The site considered here is a helical surface on a small protein domain, and it poses a mixed chemical problem. Small and nonpolar side chains lie close to lysines, arginines, acids and amides, so a binder has to bury greasy surface without stranding charges or polar groups. Stretches of exposed backbone offer further hydrogen-bonding partners, but only to side chains of suitable length. The target is a MurR/RpiR family transcriptional regulator from Shinella, possibly a single domain of it; proteins of this family typically bind DNA through an N-terminal helix-turn-helix domain.

Target sequence: MPTIQKLKEQIARGEHSFGVEQQRALSLLFDHPDVAAFGRLPSVANRCGVSQTTIVHLAKKAGFLGFKEMRAAFQRHLLERSSYCSPQGSVD

The binder is a nanobody, a single antibody domain that makes contact mostly through three loops, CDR1, CDR2 and CDR3. Its residues are numbered sequentially along the chain, not by an antibody scheme.

Starting binder sequence: EVQLVESGGGVVQPGGSLRLSCVASRIIYNLFLMAWYRQTPGNQRDWLATIFSDGSKQYADSVKGRFTVSRDNAKNTVYLQMNSLRPEDTALYYCRDNARGYWGQGTLVTVSS

A model of the two together, with the target as the first chain:
Amino acid sequence: MPTIQKLKEQIARGEHSFGVEQQRALSLLFDHPDVAAFGRLPSVANRCGVSQTTIVHLAKKAGFLGFKEMRAAFQRHLLERSSYCSPQGSVD
Amino acid sequence: EVQLVESGGGVVQPGGSLRLSCVASRIIYNLFLMAWYRQTPGNQRDWLATIFSDGSKQYADSVKGRFTVSRDNAKNTVYLQMNSLRPEDTALYYCRDNARGYWGQGTLVTVSS
């Protein structure tokens, strides 16, 4: 299963061939990873302004089995960011 | 159809700075996956930097710390601030819409004494 960080790196380098609507949706989900991590497929599609089929196809093109696996990858991404960020003046 | 126009290239001494601009000639709802590349004669175009719609940025190791990509959505423009320029930065610089695959025509940067 690809990570969100790896996917962003591939997209940044132009190594993926997504359609315009797919890339717009991915960009919104990168901006708001909570939408991807905690949303149901219909609400994610509505928030991105695309069809549910578009969300499923972009998840598969990104290397996920489907929407549920992509959602899990975004959940993991958010947890990794929380776990590795310390407050200013760290108390760990 | 999107047309991308780079500007701001020129001749600069080593250690100098330049700011490149890339203007989309058509209104795009947002410029959400814009990148800068450069090309020297006889070589492939090298990726340099990308800016995402959320403002997050990624850089090639060769320019990290010296180049900064930024965006002004109101002007439909992406910038590349190039500092501490070296002779090896001499190249034709392109912007690219990595979402749609369109390239600009390029702007020449020459770093020489």

All structures and effects below are computed, judged from modelled interfaces and not from any experiment.

In the starting model, the binder's CDR1 contributes Phe32, which lies against Gln23, Arg24 and Ser27 of the target, and Leu33, which lies against the target's Ile11. From CDR2, Phe52 covers the target's Lys8, Ala12 and Phe30, while Ser53, Asp54, Ser56 and Gln58 meet more polar surroundings. From CDR3, Asn98, Ala99 and Arg100 reach Ala12, Gln23 and Val20 respectively. The framework residue Trp47 and the CDR2 residue Thr50 both hydrogen-bond to the backbone of the target's Ala12. Each round applies one edit to the working design, which is the best version so far.

The first round tests p.Leu33Tyr in CDR1, and predicted affinity decreases. Leu33 rests on the target's Ile11, a contact between two nonpolar side chains. With tyrosine the model settles on no reliable placement, so the new contacts cannot be read. A likely reason is that the larger ring with its polar hydroxyl suits this nonpolar spot less well than leucine does. The working design keeps Leu33.

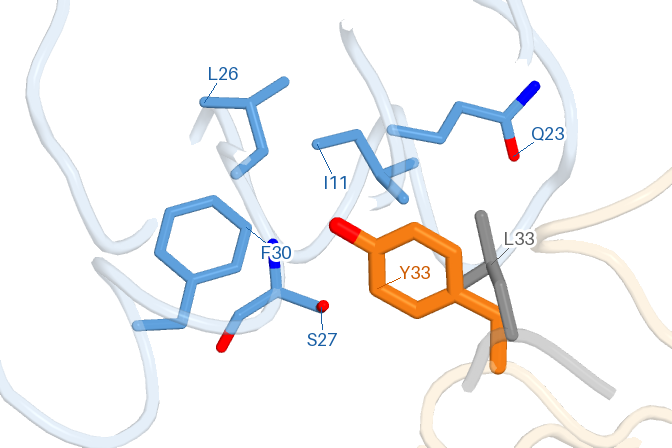
Close-up of p.Leu33Tyr near target residues Ile11, Gln23, Leu26, Ser27 and Phe30, with the old side chain in gray, the new one in orange and the target's residues in blue. Throughout, dashed lines are the polar contacts of just the one model drawn; the description keeps to bonds found in a majority of the models.

In the next round the edit is p.Asp54Ser in CDR2, and it is predicted to be helpful. Asp54 sits against the target's Asp31, making a hydrogen bond through its own backbone but also placing one negative charge near another. Ser54 still touches Asp31 without that charge. The neighboring Ser53 loses its hydrogen bond to Asp31, and Phe32 moves its contacts from Arg24 and Ser27 toward Val20, so the change is not all gain. Relief of the repulsion between like charges probably outweighs the losses. Ser54 joins the working design.

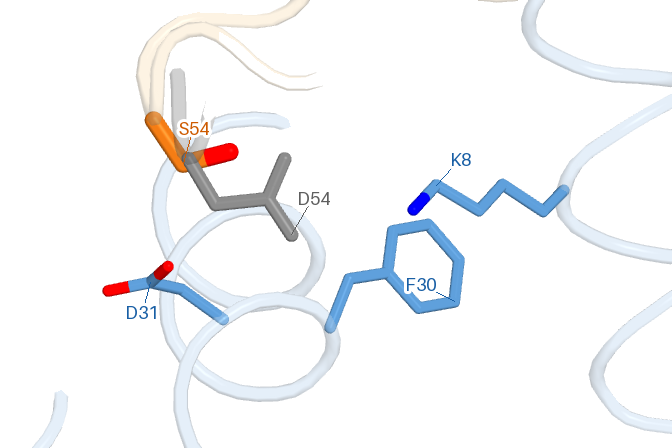
Close-up of p.Asp54Ser near target residues Lys8, Phe30 and Asp31.

The edit p.Asn98Gln, in CDR3, follows, and predicted affinity increases. The asparagine side chain hydrogen-bonds to the backbone of the target's Ala12. Glutamine keeps that bond, adds one to the backbone of Arg13 and also rests against Gly14. Nearby, Phe32 regains Arg24 and the backbone of Ala99 bonds to Gln23, while Leu33 gives up a contact with Gln23. Glutamine carries the same amide on a longer side chain, which plausibly lets it serve more of the target's backbone. Gln98 is carried forward.

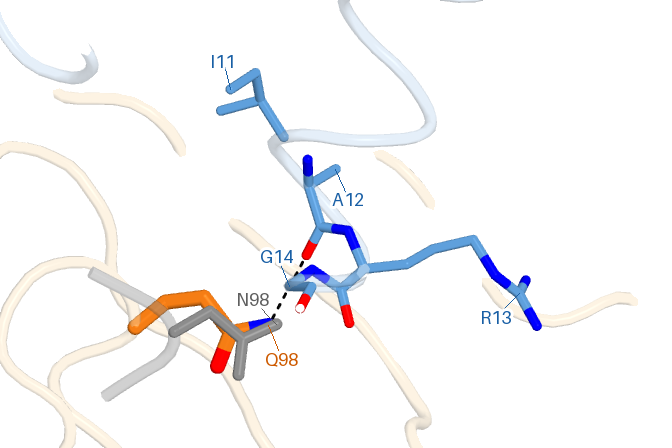
Close-up of p.Asn98Gln near target residues Ile11, Ala12, Arg13 and Gly14.

Position 54 is revisited with p.Ser54Phe, which is predicted to be harmless: predicted affinity stays about where it was. In the working design Ser54 touches Asp31 and hydrogen-bonds to it. Phenylalanine spreads over Leu28, Asp31 and His32 and bonds to Asp31 through its backbone, and the backbones of Phe32 and Ser53 each gain a bond to Ser27. That longer list of contacts brings no predicted benefit, perhaps because a nonpolar ring gains little beside a charged aspartate. Ser54 stays.

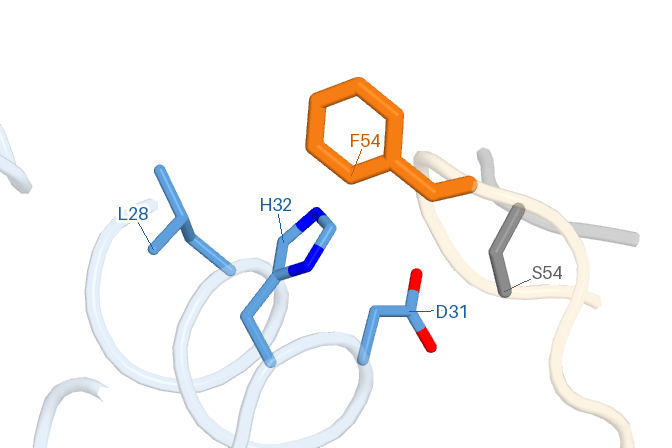
Close-up of p.Ser54Phe near target residues Leu28, Asp31 and His32.

With p.Phe52Leu, in the middle of CDR2, predicted affinity decreases sharply. Phe52 covers a broad patch of the target made up of Lys8, Ile11, Ala12, Ser27 and Phe30. The leucine version yields no dependable pose, so its contacts remain unknown. Leucine is nonpolar too, which suggests that the size and flat aromatic face of phenylalanine matter here, and not merely its greasiness. Phe52 is retained.

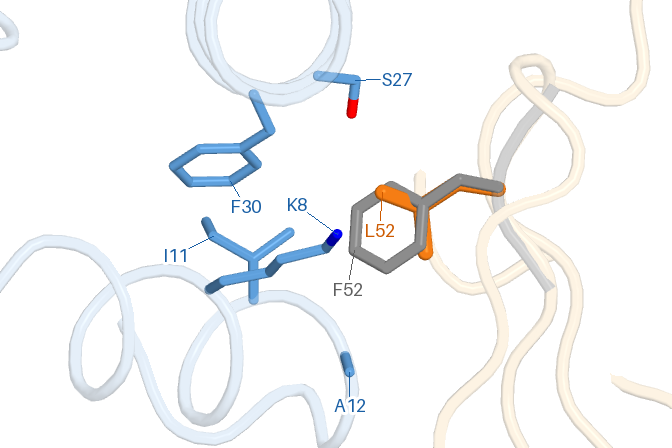
Close-up of p.Phe52Leu, with the variant laid onto the earlier design's pose, near target residues Lys8, Ile11, Ala12, Ser27 and Phe30.

Attention now turns to Phe32 in CDR1, where p.Phe32Asp is predicted to be strongly harmful. The phenylalanine lies against the target's Val20, Gln23 and Arg24. Aspartate leaves the model without a trustworthy placement. It could in principle attract Arg24, but a small charged group cannot replace the nonpolar contact a ring makes with Val20, which may be why the edit fares so badly. The working design does not change.

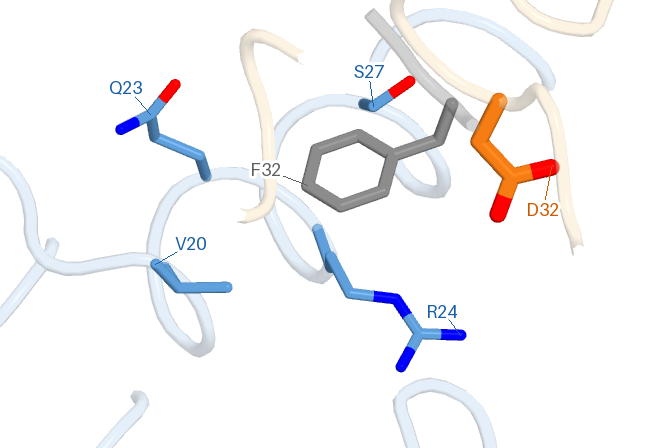
Close-up of p.Phe32Asp near target residues Val20, Gln23, Arg24 and Ser27.

The opposite charge is tried at the same position with p.Phe32Arg, and again predicted affinity falls by a large margin. Arg32 still touches the target's Arg24 but loses Val20 and Gln23. Gln98 also loses its bond to the Arg13 backbone and its contact with Gly14, and the backbone bond from Ala99 to Gln23 disappears. A new contact between Leu33 and Gln23 does not make up for this. Two positive charges side by side are a plausible part of the cost. Phe32 remains.

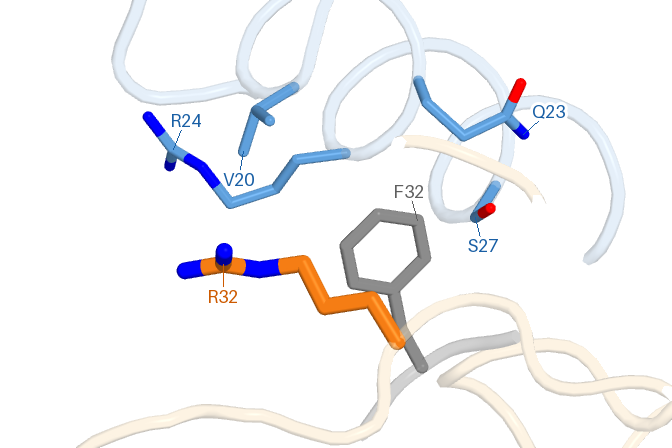
Close-up of p.Phe32Arg near target residues Val20, Gln23, Arg24 and Ser27.

Over in CDR3, p.Arg100Met is predicted to be severely harmful. Arg100 rests against the target's Val20, whereas Met100 hardly reaches it. Elsewhere, Phe32 loses Gln23, and Gln98 loses both its bond to the Arg13 backbone and its contact with Gly14. Methionine is shorter than arginine and uncharged; the lost reach may explain the weaker contact with Val20, though the separate contribution of the charge cannot be told from this edit. Arg100 is kept.

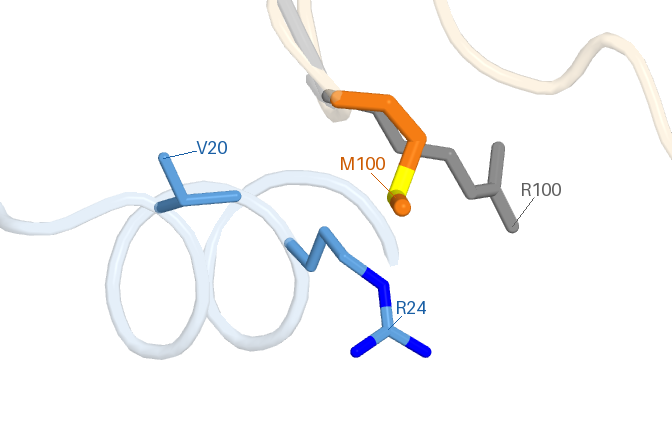
Close-up of p.Arg100Met, with the old binder laid onto the new pose, near target residues Val20 and Arg24.

The round with p.Gln58Tyr, near the end of CDR2, leaves predicted affinity about the same. Gln58 touches only the target's Ala12 in the working design. Tyrosine extends over Lys8 and Glu9 as well, but Ser56 loses its hydrogen bond to Lys8. The wider coverage and the lost polar bond may roughly cancel. With no predicted gain, Gln58 stays in place.

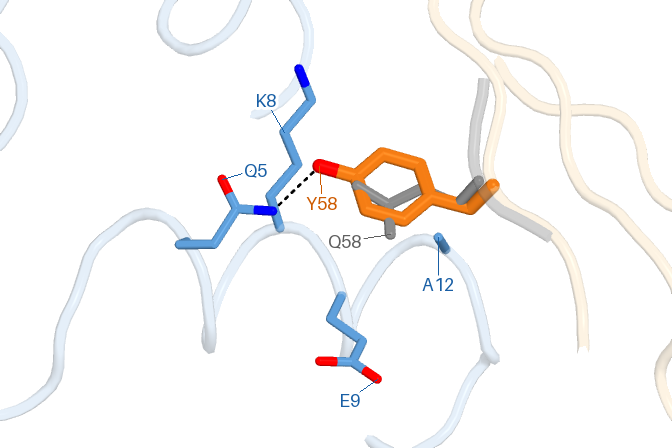
Close-up of p.Gln58Tyr near target residues Gln5, Lys8, Glu9 and Ala12.

Back at CDR1, p.Phe32Tyr keeps the aromatic ring and adds a hydroxyl, and predicted affinity drops steeply. Where phenylalanine touches Val20, Gln23 and Arg24, tyrosine touches only Arg24. Gln98 again loses Arg13 and Gly14, Ala99 loses its backbone bond to Gln23, and Leu33 picks up a contact with Gln23. The added polar group probably sits poorly where phenylalanine meets nonpolar Val20. The working design keeps its phenylalanine.

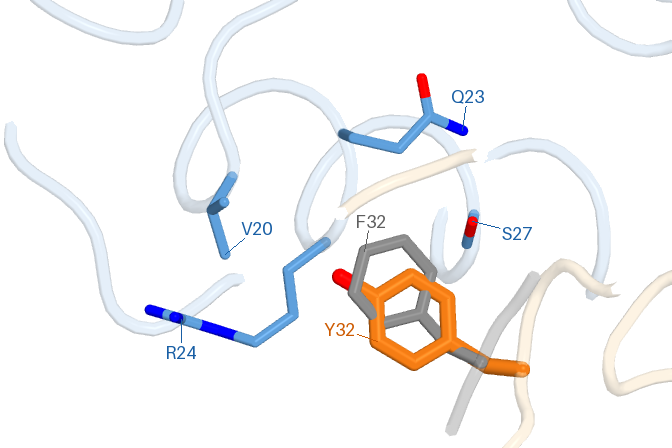
Close-up of p.Phe32Tyr near target residues Val20, Gln23, Arg24 and Ser27.

The CDR2 edit p.Ser53Ala is predicted to be harmful. In the working design Ser53 makes only marginal contact with the target's Asp31, and alanine does the same. The one recorded loss lies elsewhere, in the bond from Gln98 to the backbone of Arg13. Removing the hydroxyl also removes a possible hydrogen-bonding partner for Asp31, but the contacts explain this result only in part. Ser53 is retained.

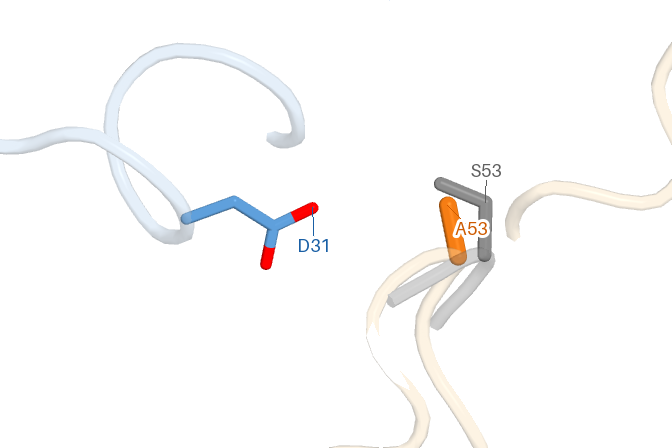
Close-up of p.Ser53Ala near target residue Asp31.

A larger aromatic side chain comes next with p.Phe32Trp, for which predicted affinity decreases greatly. Tryptophan keeps Gln23 and gains Ser27, but loses Val20 and Arg24. Arg100 also lets go of Val20, and Gln98 loses its bond to the Arg13 backbone. The bigger double ring may simply be too bulky for the space that phenylalanine occupies. Phe32 stays.

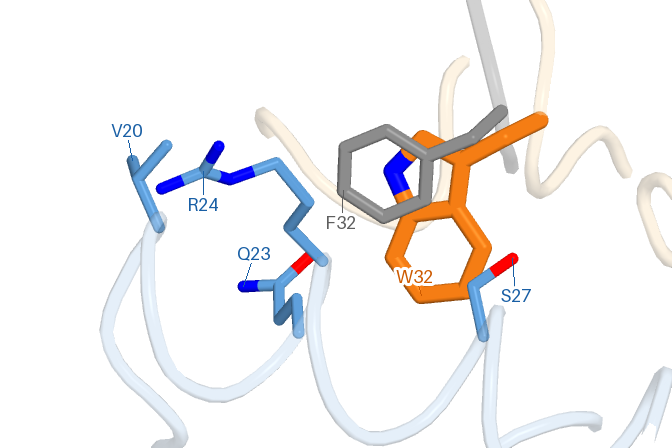
Close-up of p.Phe32Trp in the Gln58 working design, near target residues Val20, Gln23, Arg24 and Ser27.

Histidine, a smaller and more polar ring, is introduced by p.Phe32His, and it too is predicted to be highly harmful. Only the contact with Arg24 survives; Val20 and Gln23 are lost. Leu33 comes away from Ile11, and Gln98 loses both Arg13 and Gly14. A polar ring is likely a poor substitute for phenylalanine beside Val20. Nothing is carried forward.

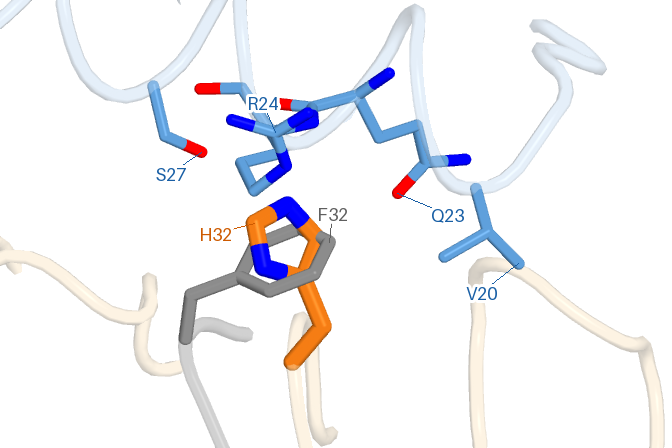
Close-up of p.Phe32His near target residues Val20, Gln23, Arg24 and Ser27.

Position 58 returns with p.Gln58Ile, and this time predicted affinity increases. Gln58 touches Ala12 alone, while Ile58 touches Lys8, Glu9 and Ala12. Those are the same three target residues that tyrosine reached, but here the bond between Ser56 and Lys8 is not disturbed. A compact nonpolar side chain probably covers Ala12 and the carbon-rich parts of its neighbors without crowding Ser56. Ile58 enters the working design and is present in what follows.

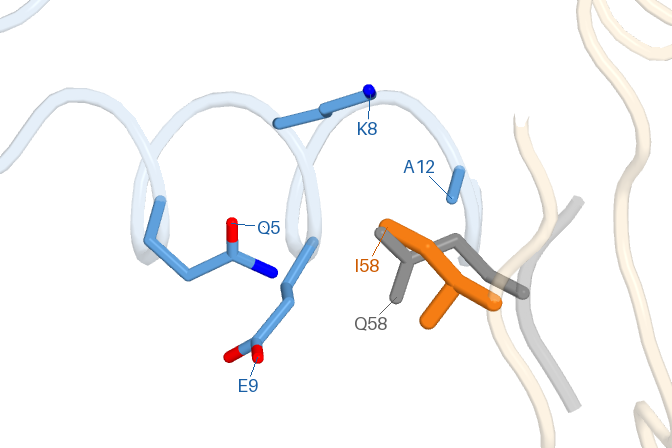
Close-up of p.Gln58Ile near target residues Gln5, Lys8, Glu9 and Ala12.

On this updated background, p.Ser54Tyr is predicted to be harmful. Ser54 touches and hydrogen-bonds to the target's Asp31. Tyrosine keeps contact with Asp31, now bonding through its backbone, and adds His32. The backbones of Phe32, Ser53 and Ser56 also gain bonds, the first to Ser27 and the others to Asp31. On contacts alone this looks like an improvement, so they do not explain the decrease; the bulk of the ring may carry a cost that they do not show. Ser54 stays.

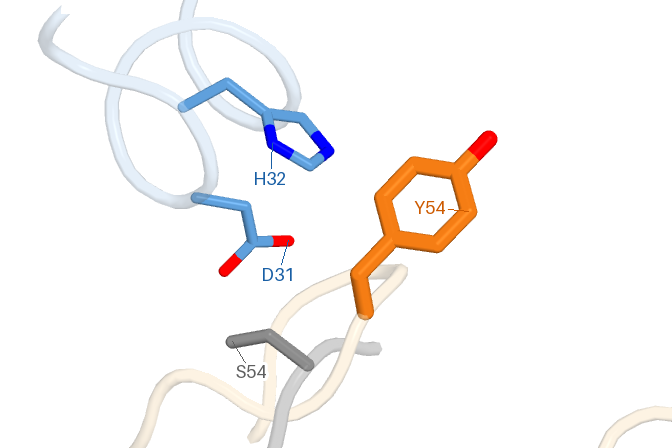
Close-up of p.Ser54Tyr near target residues Asp31 and His32.

The edit p.Phe32Trp is repeated now that Ile58 is in place, and predicted affinity again decreases by a wide margin. Phe32 here touches Val20, Gln23, Arg24 and Ser27, and tryptophan keeps all of these except Gln23. So small a loss hardly accounts for so large an effect. Excess size remains a reasonable guess, but no more than that. Phe32 is kept.

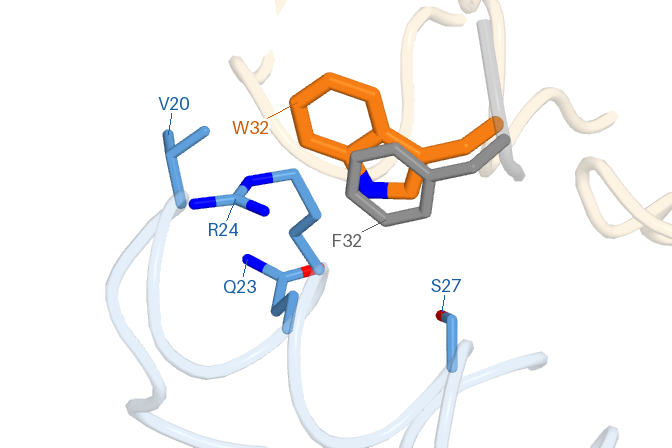
Close-up of p.Phe32Trp in the Ile58 working design, near target residues Val20, Gln23, Arg24 and Ser27.

In CDR3, p.Ala99Lys is predicted to be very harmful. Ala99 bonds to the target's Gln23 through its backbone, and its own side chain is tiny. Lysine gives no pose that can be relied on, so the fate of that bond is unknown. A long, positively charged side chain probably has trouble fitting where a methyl group sat, with the target's Arg24 in the same neighborhood. Ala99 remains.

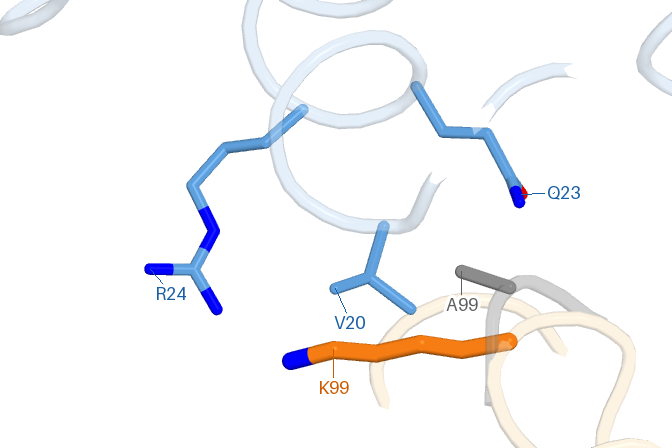
Close-up of p.Ala99Lys near target residues Val20, Gln23 and Arg24.

With p.Leu33Val the CDR1 leucine is trimmed slightly, yet predicted affinity decreases sharply. Valine still touches Ile11, but the binder shifts as a whole. Phe32 leaves Arg24 for Leu26 and Phe30, Ser53 bonds to Ser27, and Ser54 loses both its bond to Asp31 and its contact with it. The shorter side chain may fill the space beside Ile11 less well, leaving the original placement less favored. Leu33 is kept.

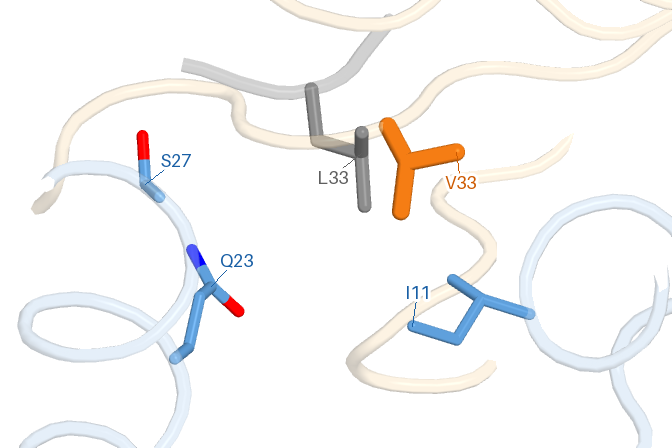
Close-up of p.Leu33Val near target residues Ile11, Gln23 and Ser27.

The best design overall therefore carries three edits relative to the start, p.Asp54Ser, p.Asn98Gln and p.Gln58Ile, and its predicted affinity is far higher than that of the starting binder.

Final binder sequence: EVQLVESGGGVVQPGGSLRLSCVASRIIYNLFLMAWYRQTPGNQRDWLATIFSSGSKIYADSVKGRFTVSRDNAKNTVYLQMNSLRPEDTALYYCRDQARGYWGQGTLVTVSS

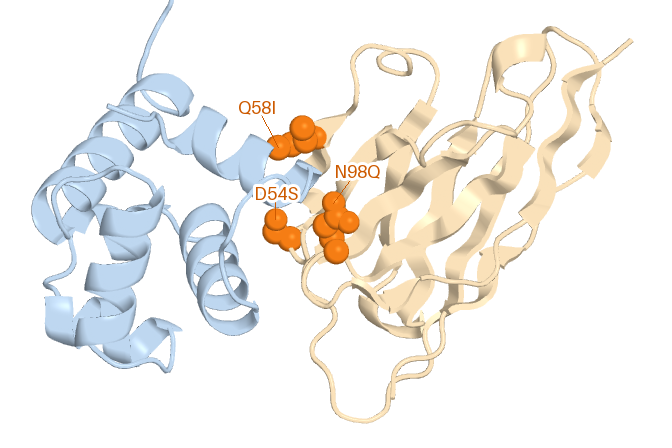
The whole final complex, with the target in pale blue, the binder in pale orange and the side chains that differ from the start shown as orange spheres.

Taken together, the predictions favor a binder that holds this site through a nonpolar core with well-matched polar contacts around it. At position 32 they favor phenylalanine, facing Val20, Gln23, Arg24 and Ser27 of the target: acidic, basic, polar aromatic and larger aromatic replacements all bring large predicted losses. At position 33 leucine suits Ile11 better than either valine or tyrosine. At position 52 phenylalanine is preferred to leucine over the patch from Lys8 to Phe30.

Around this core, position 58 favors a compact nonpolar side chain. Isoleucine helps where tyrosine, reaching the same target residues, does not. Position 98 favors an amide long enough to bond with the backbone of both Ala12 and Arg13. Beside Asp31, position 54 favors a small, uncharged, polar side chain: serine improves on aspartate, and large aromatic rings add contacts but no predicted gain. Serine is also preferred to alanine at position 53, for reasons the contacts leave partly open.

In CDR3, the predictions support keeping arginine at position 100, against Val20, and a small residue at position 99, though each rests on a single replacement. What they advise against is a negative charge near Asp31, a charged or more polar side chain in place of Phe32, and added bulk chosen only because it touches more of the target.